Mutating a nanobody against a DUF5615 domain-containing protein

The target is a DUF5615 domain-containing protein from Gammaproteobacteria.

Target sequence: MKLLLDENLSPRLPALLGDLYPGSQQVEQAGLRGATDSVVWEYAKSGGYVLVSKDNDFRQRSFQYGAPPKVVWLSVGNGGTSLILRLLRASRDEIEAFVAMPEAALLILSARPSHDANQG

Starting nanobody, numbered sequentially along the chain: QVQLVESGGGLVQAGGSLRLSCAASGSIFSIVIMGWYRQAPGKQRELVAAIYSTGSTKYADSVKGRFTISRDNAKNTVYLQMNSLKPGDTAVYYCNLLDLGGDILEDYWGQGTQVTVSS

Co-folded model of the target and the binder:
């Protein structure tokens, strides 16, 4: 399964995920820099991508239109690339199971930045 | 903190072979990728070979079929077997390790080892 990573996710992620999600792209690498959410949506649909985003618009589109594309929505707040990489690598089996379900359109993945105990 | 110790570089005639080793030590959490880059004088550093934590490998087109990356997970050591060496393979070869500890991604580099291929 291949991911289309939304514009606000790091363009480093496809290479860092190349073993688990071969063929993945980030929207700028796909030539979609500055494209509307509608254009990105149709690209993911026609290309057979799983659309990965932290943008609420794609979550709302998934509720409205269903799959395809299947959407993995990241509930990560201000979490950076490291958190997103860990989440996507750790969730490989969960995403695979989600993609295999014909009626499932949206998967929400949550993670928080790590905290040391007893933070001031 | 992670330290990378490279070995196996040197001078070799064209057509020969070398085996590079890179041993990682220190506070390693979860290695995502280990690999080899090279930089010839006046050129940009380029990827030669990488091996993911899953065992998947990636190679530069210029070395496919001649170089083989492998890893000993028990020793956190990566190897580059370089066969059919050409003068164009002359470069400083750097070991690289990408470790994901907690939610912090750490990028570690070795000091480099010179590989010189003479005709």
């Amino acid at each position: 399964m291949k991911l289309l990573l939304d514009e606000n996710l790091s363009p480093r992620l496809p290479a860092l995920l190349g073993d688990l999600y071969p063929g993945s792209q980030q929207v700028e690498q796909a030539g979609l820099r500055g494209a509307t959410d509608s254009v990105v949506w149709e690209y993911a649909k026609s290309g057979g991508y799983v659309l990965v985003s932290k943008d609420n618009d794609f979550r709302q589109r998934s509720f409205q239109y269903g799959a395809p594309p299947k959407v993995v929505w990241l509930s990560v707040g201000n979490g950076g690339t490291s958190l997103i990489l860990r989440l996507l690598r750790a969730s490989r089996d969960e995403i695979e199971a989600f993609v295999a379900m014909p009626e499932a359109a949206l998967l929400i993945l949550s993670a928080r930045p790590s905290h040391d105990a007893n933070q001031g | 903190q992670v330290q990378l110790v490279e070995s196996g570089g040197g001078l070799v005639q064209a057509g020969g072979s070398l085996r590079l080793s890179c041993a990682a030590s220190g506070s390693i959490f979860s290695i995502v990728i280990m690999g080899w880059y090279r930089q010839a004088p006046g050129k940009q550093r380029e990827l030669v070979a990488a091996i993911y934590s899953t065992g998947s490998t990636k190679y530069a087109d210029s070395v496919k079929g001649r170089f083989t990356i492998s890893r000993d997970n028990a020793k956190n050591t990566v190897y580059l077997q370089m066969n059919s060496l050409k003068p164009g393979d002359t470069a400083v070869y750097y070991c690289n390790l990408l470790d994901l500890g907690g939610d912090i991604l750490e990028d570690y580099w070795g000091q480099g080892t010179q590989v010189t291929v003479s005709s």

Nothing here is measured: every structure and every effect on binding is a model's prediction.

Q: If I introduce S53P and L105F, does predicted binding go down?

A: Yes, it drops sharply. In the starting binder, Ser53 in CDR2 hydrogen-bonds to target Arg89, and Leu105 in CDR3 rests against target Leu85. Proline removes the hydroxyl and phenylalanine adds bulk. The variant has no reliable pose, and either mutation could be responsible.

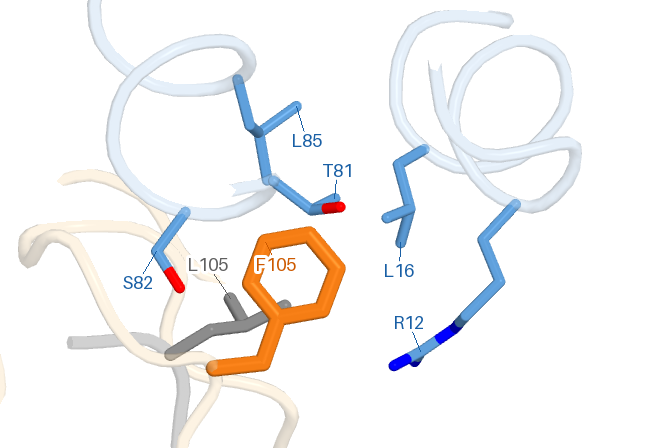
L105F overlaid on the earlier pose, with the old side chain gray, the new one orange, and target residues including Leu16 and Leu85 blue. Each close-up shows one of several predicted models, with close polar atoms joined by dashes; a bond that most other predictions lack is treated as absent in the text.

Q: Are I33A and D103H together predicted to be enhancing, neutral or detrimental?

A: Strongly detrimental. The binder's Ile33 in CDR1 touches target Leu16, and its Asp103 in CDR3 makes a backbone hydrogen bond to target Ser82. Alanine offers less hydrophobic surface and histidine might disturb the loop, but with no dependable pose, the cause stays open.

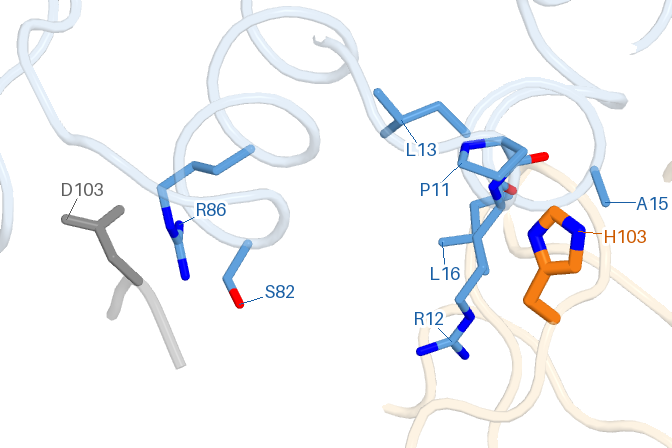
D103H overlaid on the earlier pose, with target residues including Ser82 and Arg86.

Q: Does I104T make this a better binder in the model?

A: Yes, it does. This CDR3 residue only grazes target Ser82, as isoleucine or as threonine, so the contacts do not explain the gain. A smaller, polar side chain may suit a position at the interface's edge. I104T is carried forward.

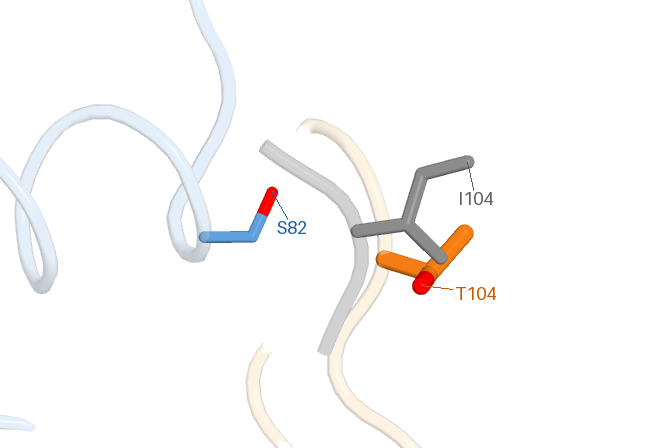
I104T beside target Ser82.

Q: If I add S56A and L98Y, does predicted binding fall?

A: No, it rises. The binder's residue 56 in CDR2 still lies against target Asp19, and residue 98 in CDR3 against target Leu16. Binder Leu105 gains contact with Leu16 and Ser82, while a salt bridge from binder Asp107 to target Arg12 is lost. The added packing may outweigh that loss, though neither mutation can claim the credit alone. Both join the best design so far.

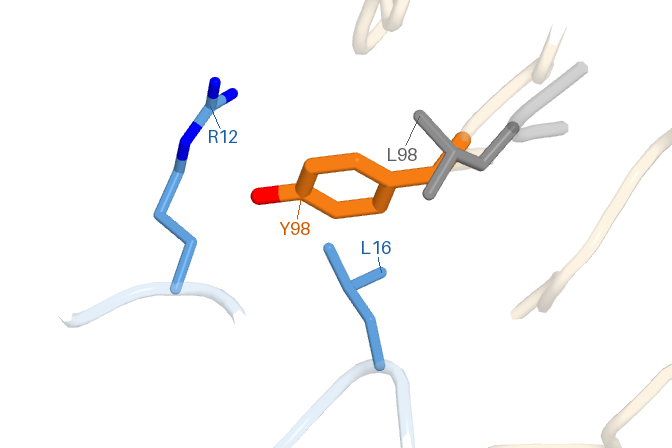
L98Y with target Arg12 and Leu16.

Q: How would you classify the predicted effect of G101D on affinity?

A: Highly detrimental. The binder's Gly101 in CDR3 hydrogen-bonds through its backbone to target Arg86, whereas aspartate keeps no lasting contact with the target. An acid near an arginine sounds attractive, but the loop may need a backbone shape that glycine adopts more easily.

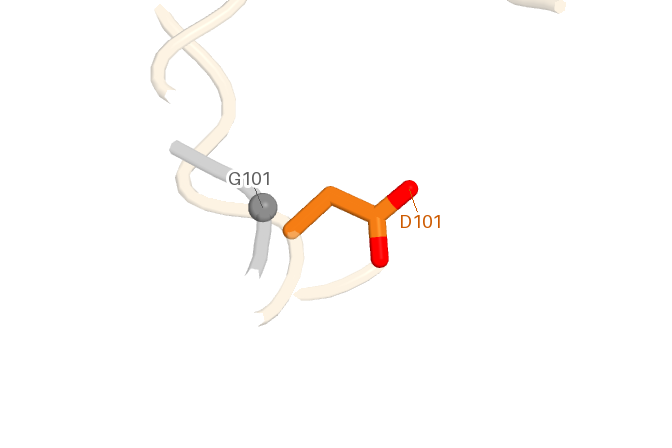
G101D, with no target residue near enough to draw.

Q: Do the reversions A56S and T104I give a better predicted binder?

A: No, a worse one. Binder Ser56 touches target Asp19 just as alanine does. However, Thr104 in the best design so far has a backbone hydrogen bond to target Ser82, which isoleucine only brushes. Binder Leu105 also loses target Leu16. This agrees with the earlier gain from I104T but does not isolate position 56. Ala56 and Thr104 stay.

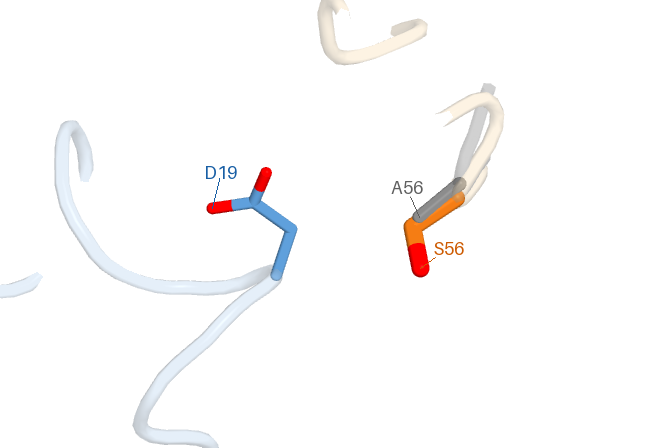
A56S beside target Asp19.

Q: With T54Y, does computed binding go down?

A: Yes, steeply. The binder's Thr54 in CDR2 both hydrogen-bonds to target Asp19 and fits against it. With tyrosine, the model cannot settle on a pose. Tyrosine also has a hydroxyl, but holds it at the end of a large ring, probably too far out to replace threonine's.

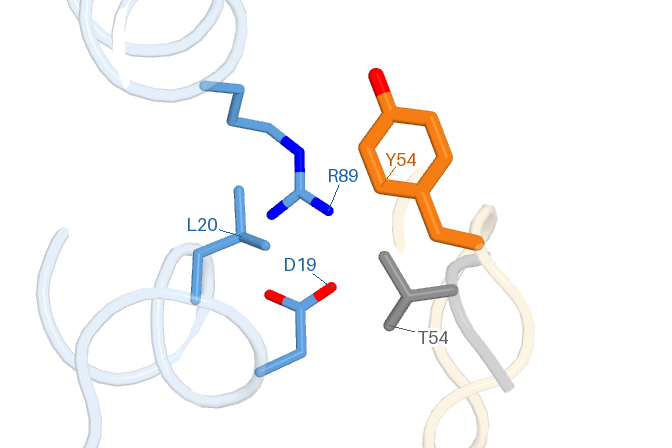
T54Y with target Asp19, Leu20 and Arg89.

Q: Is T54M expected to enhance affinity, leave it alone or harm it?

A: It harms it badly. Methionine cannot donate threonine's hydrogen bond to target Asp19 and finds no stable contact of its own. Binder Tyr98 picks up target Arg12, but binder Val32 loses target Arg89. Both replacements at position 54 suggest that this spot needs a short hydrogen-bond donor.

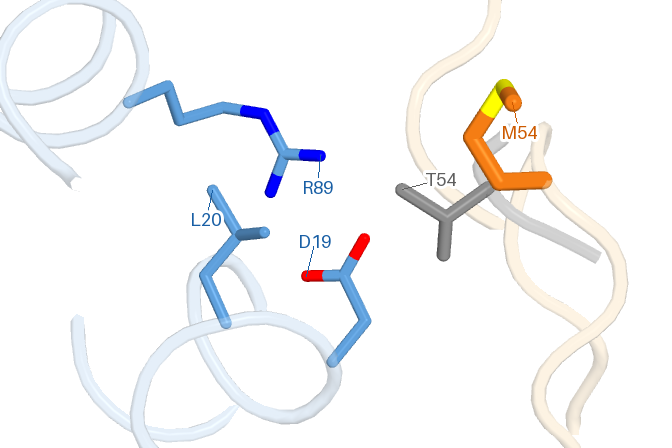
T54M with target Asp19, Leu20 and Arg89.

Q: Do L100M and G102I improve the binder, as modelled?

A: No, they make it worse. In CDR3, Leu100 covers target Ser82, Leu85 and Arg86, while methionine misses Ser82. Binder Gly102 has a backbone hydrogen bond to Arg86, but isoleucine merely skims Ser82. Binder Asp103 loses its backbone bond to Ser82 too. A new one from binder Leu105 to target Arg12 apparently cannot compensate.

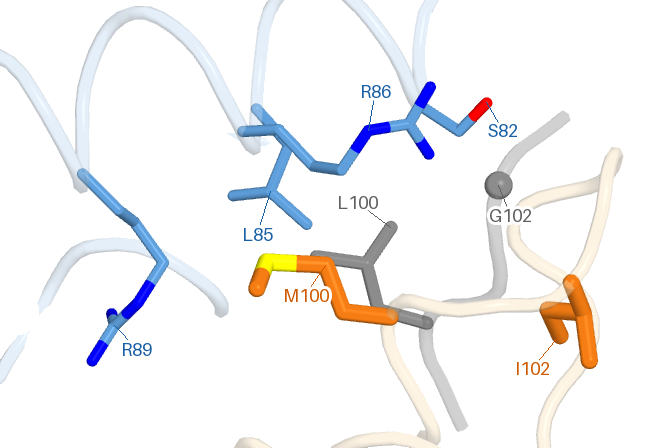
L100M and G102I with target Ser82, Leu85, Arg86 and Arg89.

Q: If I introduce L105P, does predicted binding weaken?

A: Yes, greatly. Binder Leu105 nestles against target Leu16, Ser82 and Leu85, and proline holds none of them. The binder's Gly101 and Gly102 lose their backbone bonds to target Arg86, and its Val32 leaves target Arg89. Binder Asn96 and Asp107 now bond to target Arg12, and binder Tyr98 reaches Leu85, but proline probably both removes a hydrophobic anchor and reshapes CDR3.

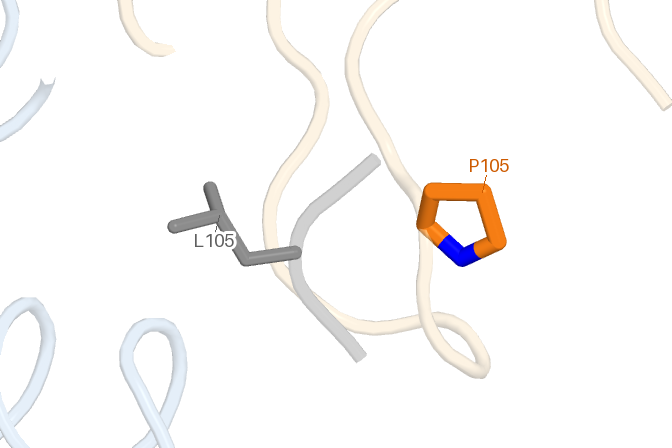
L105P, with the old binder overlaid on the new pose and no target residue near enough to draw.

Q: Is the predicted effect of V32D with G101S enhancing, neutral or detrimental?

A: Severely detrimental. The binder's Val32 in CDR1 leans on target Arg89, and Gly101 supplies a backbone bond to target Arg86. Aspartate could in principle pair with Arg89, yet no trustworthy pose emerges. Losing the glycine is a plausible cause, though this step cannot separate the two mutations.

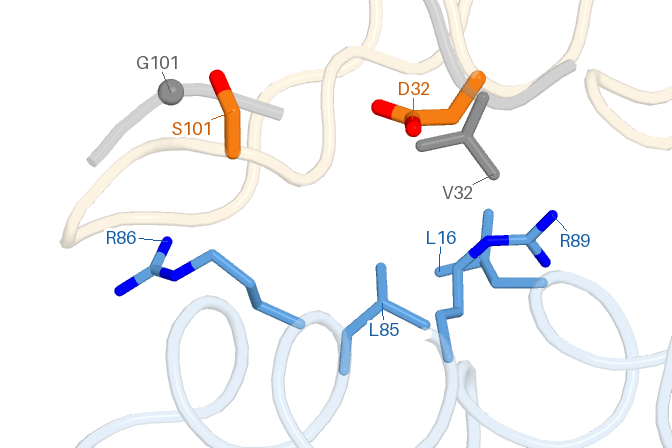
V32D and G101S overlaid on the earlier pose, with target residues including Arg86 and Arg89.

Q: Do A56N and L100W make a better binder in the prediction?

A: No, a far worse one. Binder Ala56 sits against target Asp19, and binder Leu100 against target Ser82, Leu85 and Arg86. Both replacements are larger, tryptophan especially, so crowding is possible. The pose is too uncertain to show where.

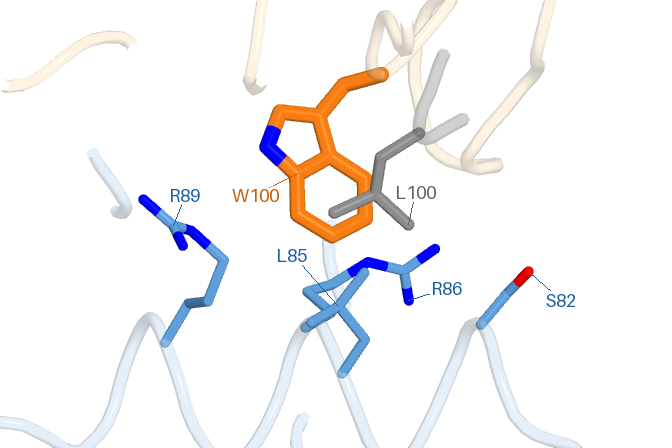
L100W with target Ser82, Leu85, Arg86 and Arg89.

Q: If I try G101P, does modelled binding drop?

A: Yes, a long way. Proline loses glycine's backbone hydrogen bond to target Arg86 and hardly reaches that residue. Binder Leu100 makes a backbone bond to Arg86 instead, without rescuing the design. As with aspartate, position 101 seems to need glycine's conformational freedom.

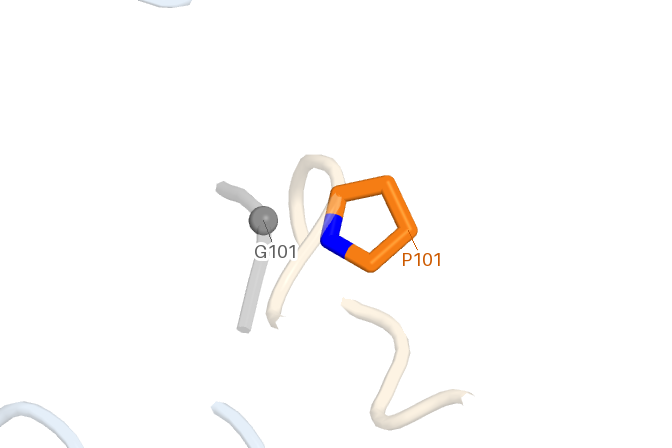
G101P, with no target residue near enough to draw.

Q: How would you classify Y98V with G102P for predicted affinity?

A: Enhancing. Binder Val98 keeps the contact with target Leu16, so no aromatic ring is needed for it. Binder Pro102 keeps the backbone bond to target Arg86, necessarily through its carbonyl, since proline has no amide hydrogen. Binder Asp107 regains its salt bridge to target Arg12, while binder Val32 loses target Arg89. Valine may leave room for that bridge and proline may steady the loop, but neither is tested alone. Both are carried forward.

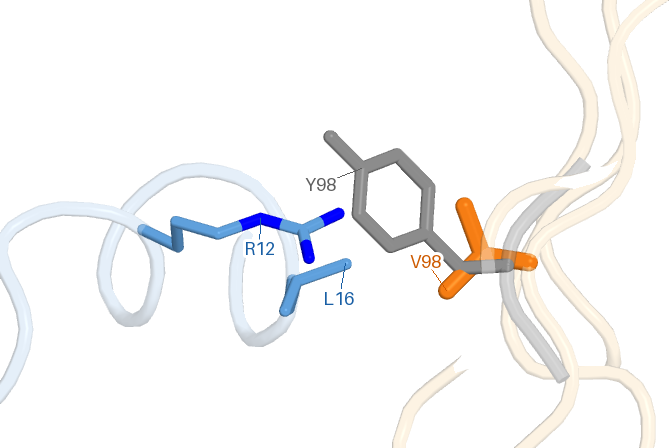
Y98V with target Arg12 and Leu16.

Q: Does D107Y make for a better predicted binder?

A: No, a much worse one. The binder's Asp107 in CDR3 pairs its negative charge with target Arg12, whereas tyrosine simply lies against the arginine. The pose shifts, and binder Leu105 loses target Leu16. The charge pair probably helps position this version of the loop.

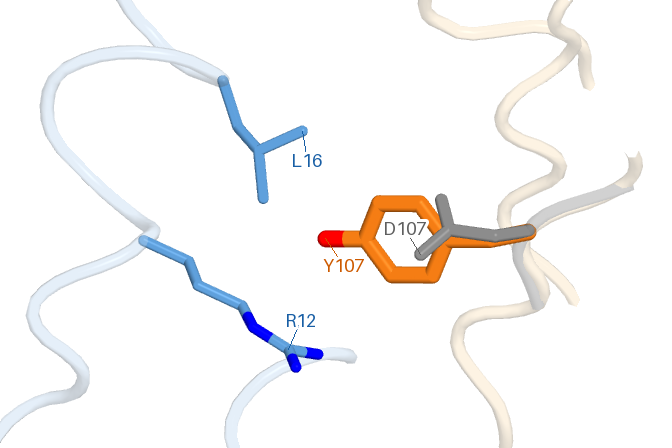
D107Y with target Arg12 and Leu16, the old binder overlaid on the new pose.

Q: If I introduce S53L and G101E, does predicted binding go down?

A: Yes, it drops. Binder Ser53 by now has only a glancing contact with target Arg89, and leucine has no consistent contact at all. Binder Glu101 preserves the backbone bond to target Arg86, so glycine is not strictly required for it. Binder Thr104 gains a backbone bond to target Ser82, but binder Leu105 loses target Leu16. That lost packing may matter, whichever mutation causes it.

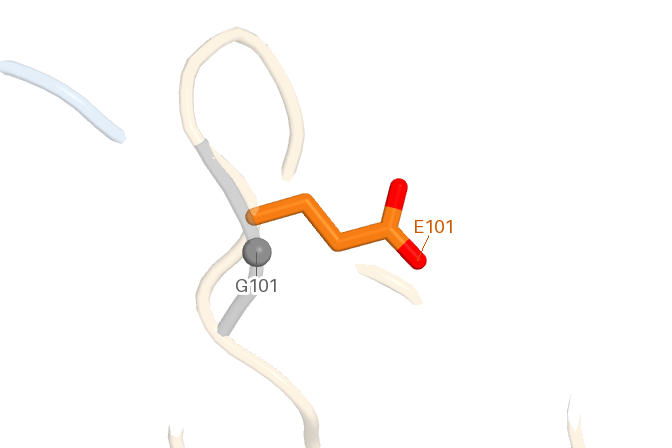
G101E, with no target residue near enough to draw.

Q: Is Y52R predicted to be enhancing, neutral or detrimental?

A: Very detrimental. The binder's Tyr52 in CDR2 hydrogen-bonds to the backbone of target Ala15 and lies across target Gly18 and Asp19. Arginine might be expected to pair with Asp19, but yields no credible pose. A flexible, charged chain probably cannot replace the flat ring and its well-placed hydroxyl.

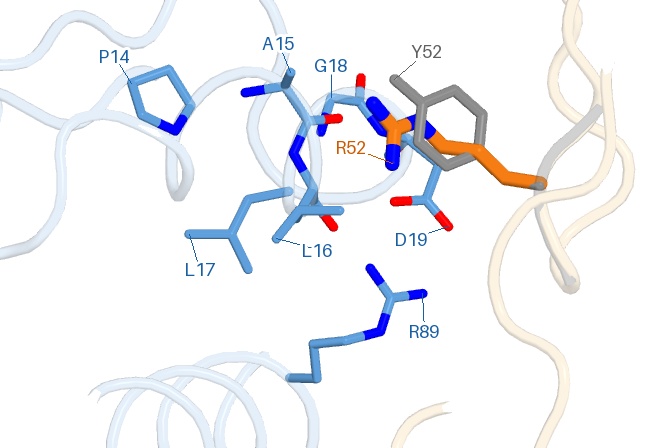
Y52R overlaid on the earlier pose, with target residues including Ala15, Gly18 and Asp19.

The best design overall carries S56A, L98V, G102P and I104T relative to the start. It is predicted to bind far better than the starting nanobody, with a confidently modelled interface.

Final sequence: QVQLVESGGGLVQAGGSLRLSCAASGSIFSIVIMGWYRQAPGKQRELVAAIYSTGATKYADSVKGRFTISRDNAKNTVYLQMNSLKPGDTAVYYCNLVDLGPDTLEDYWGQGTQVTVSS

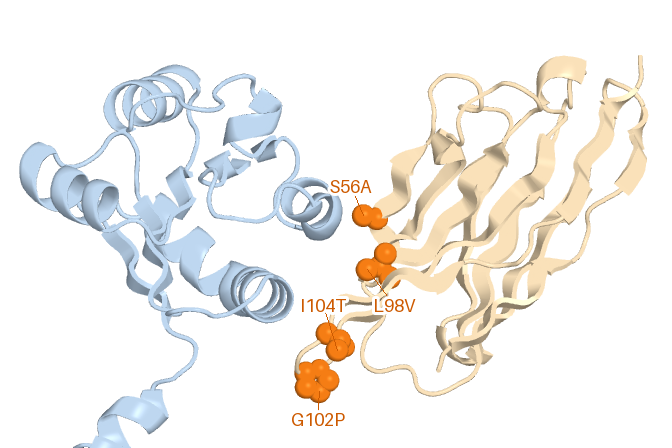
The whole final complex, with the target pale blue, the binder pale orange, and side chains that differ from the start as orange spheres.

On the target helix bearing Ala15, Gly18 and Asp19, the predictions favor a close-fitting CDR2: a tyrosine ring and hydroxyl at binder position 52, a short hydrogen-bond donor at 54, and a small residue at 56. They favor medium-sized aliphatic side chains in CDR3, with Val98, Leu100 and Leu105 together covering target Leu16 and Leu85, and an acid at 107 facing target Arg12.

Target Arg86 and Ser82 are hydrogen-bonded by the backbone of binder Gly101, Pro102 and Asp103, so loop shape appears to matter as much as side-chain chemistry. The predictions favor glycine at 101 and threonine at 104, and accept proline at 102. They argue against long or bulky residues at 54, proline at 101 or 105, losing the charge at 107, and trading Tyr52 or Gly101 for a charged residue just because the target has an opposite charge nearby.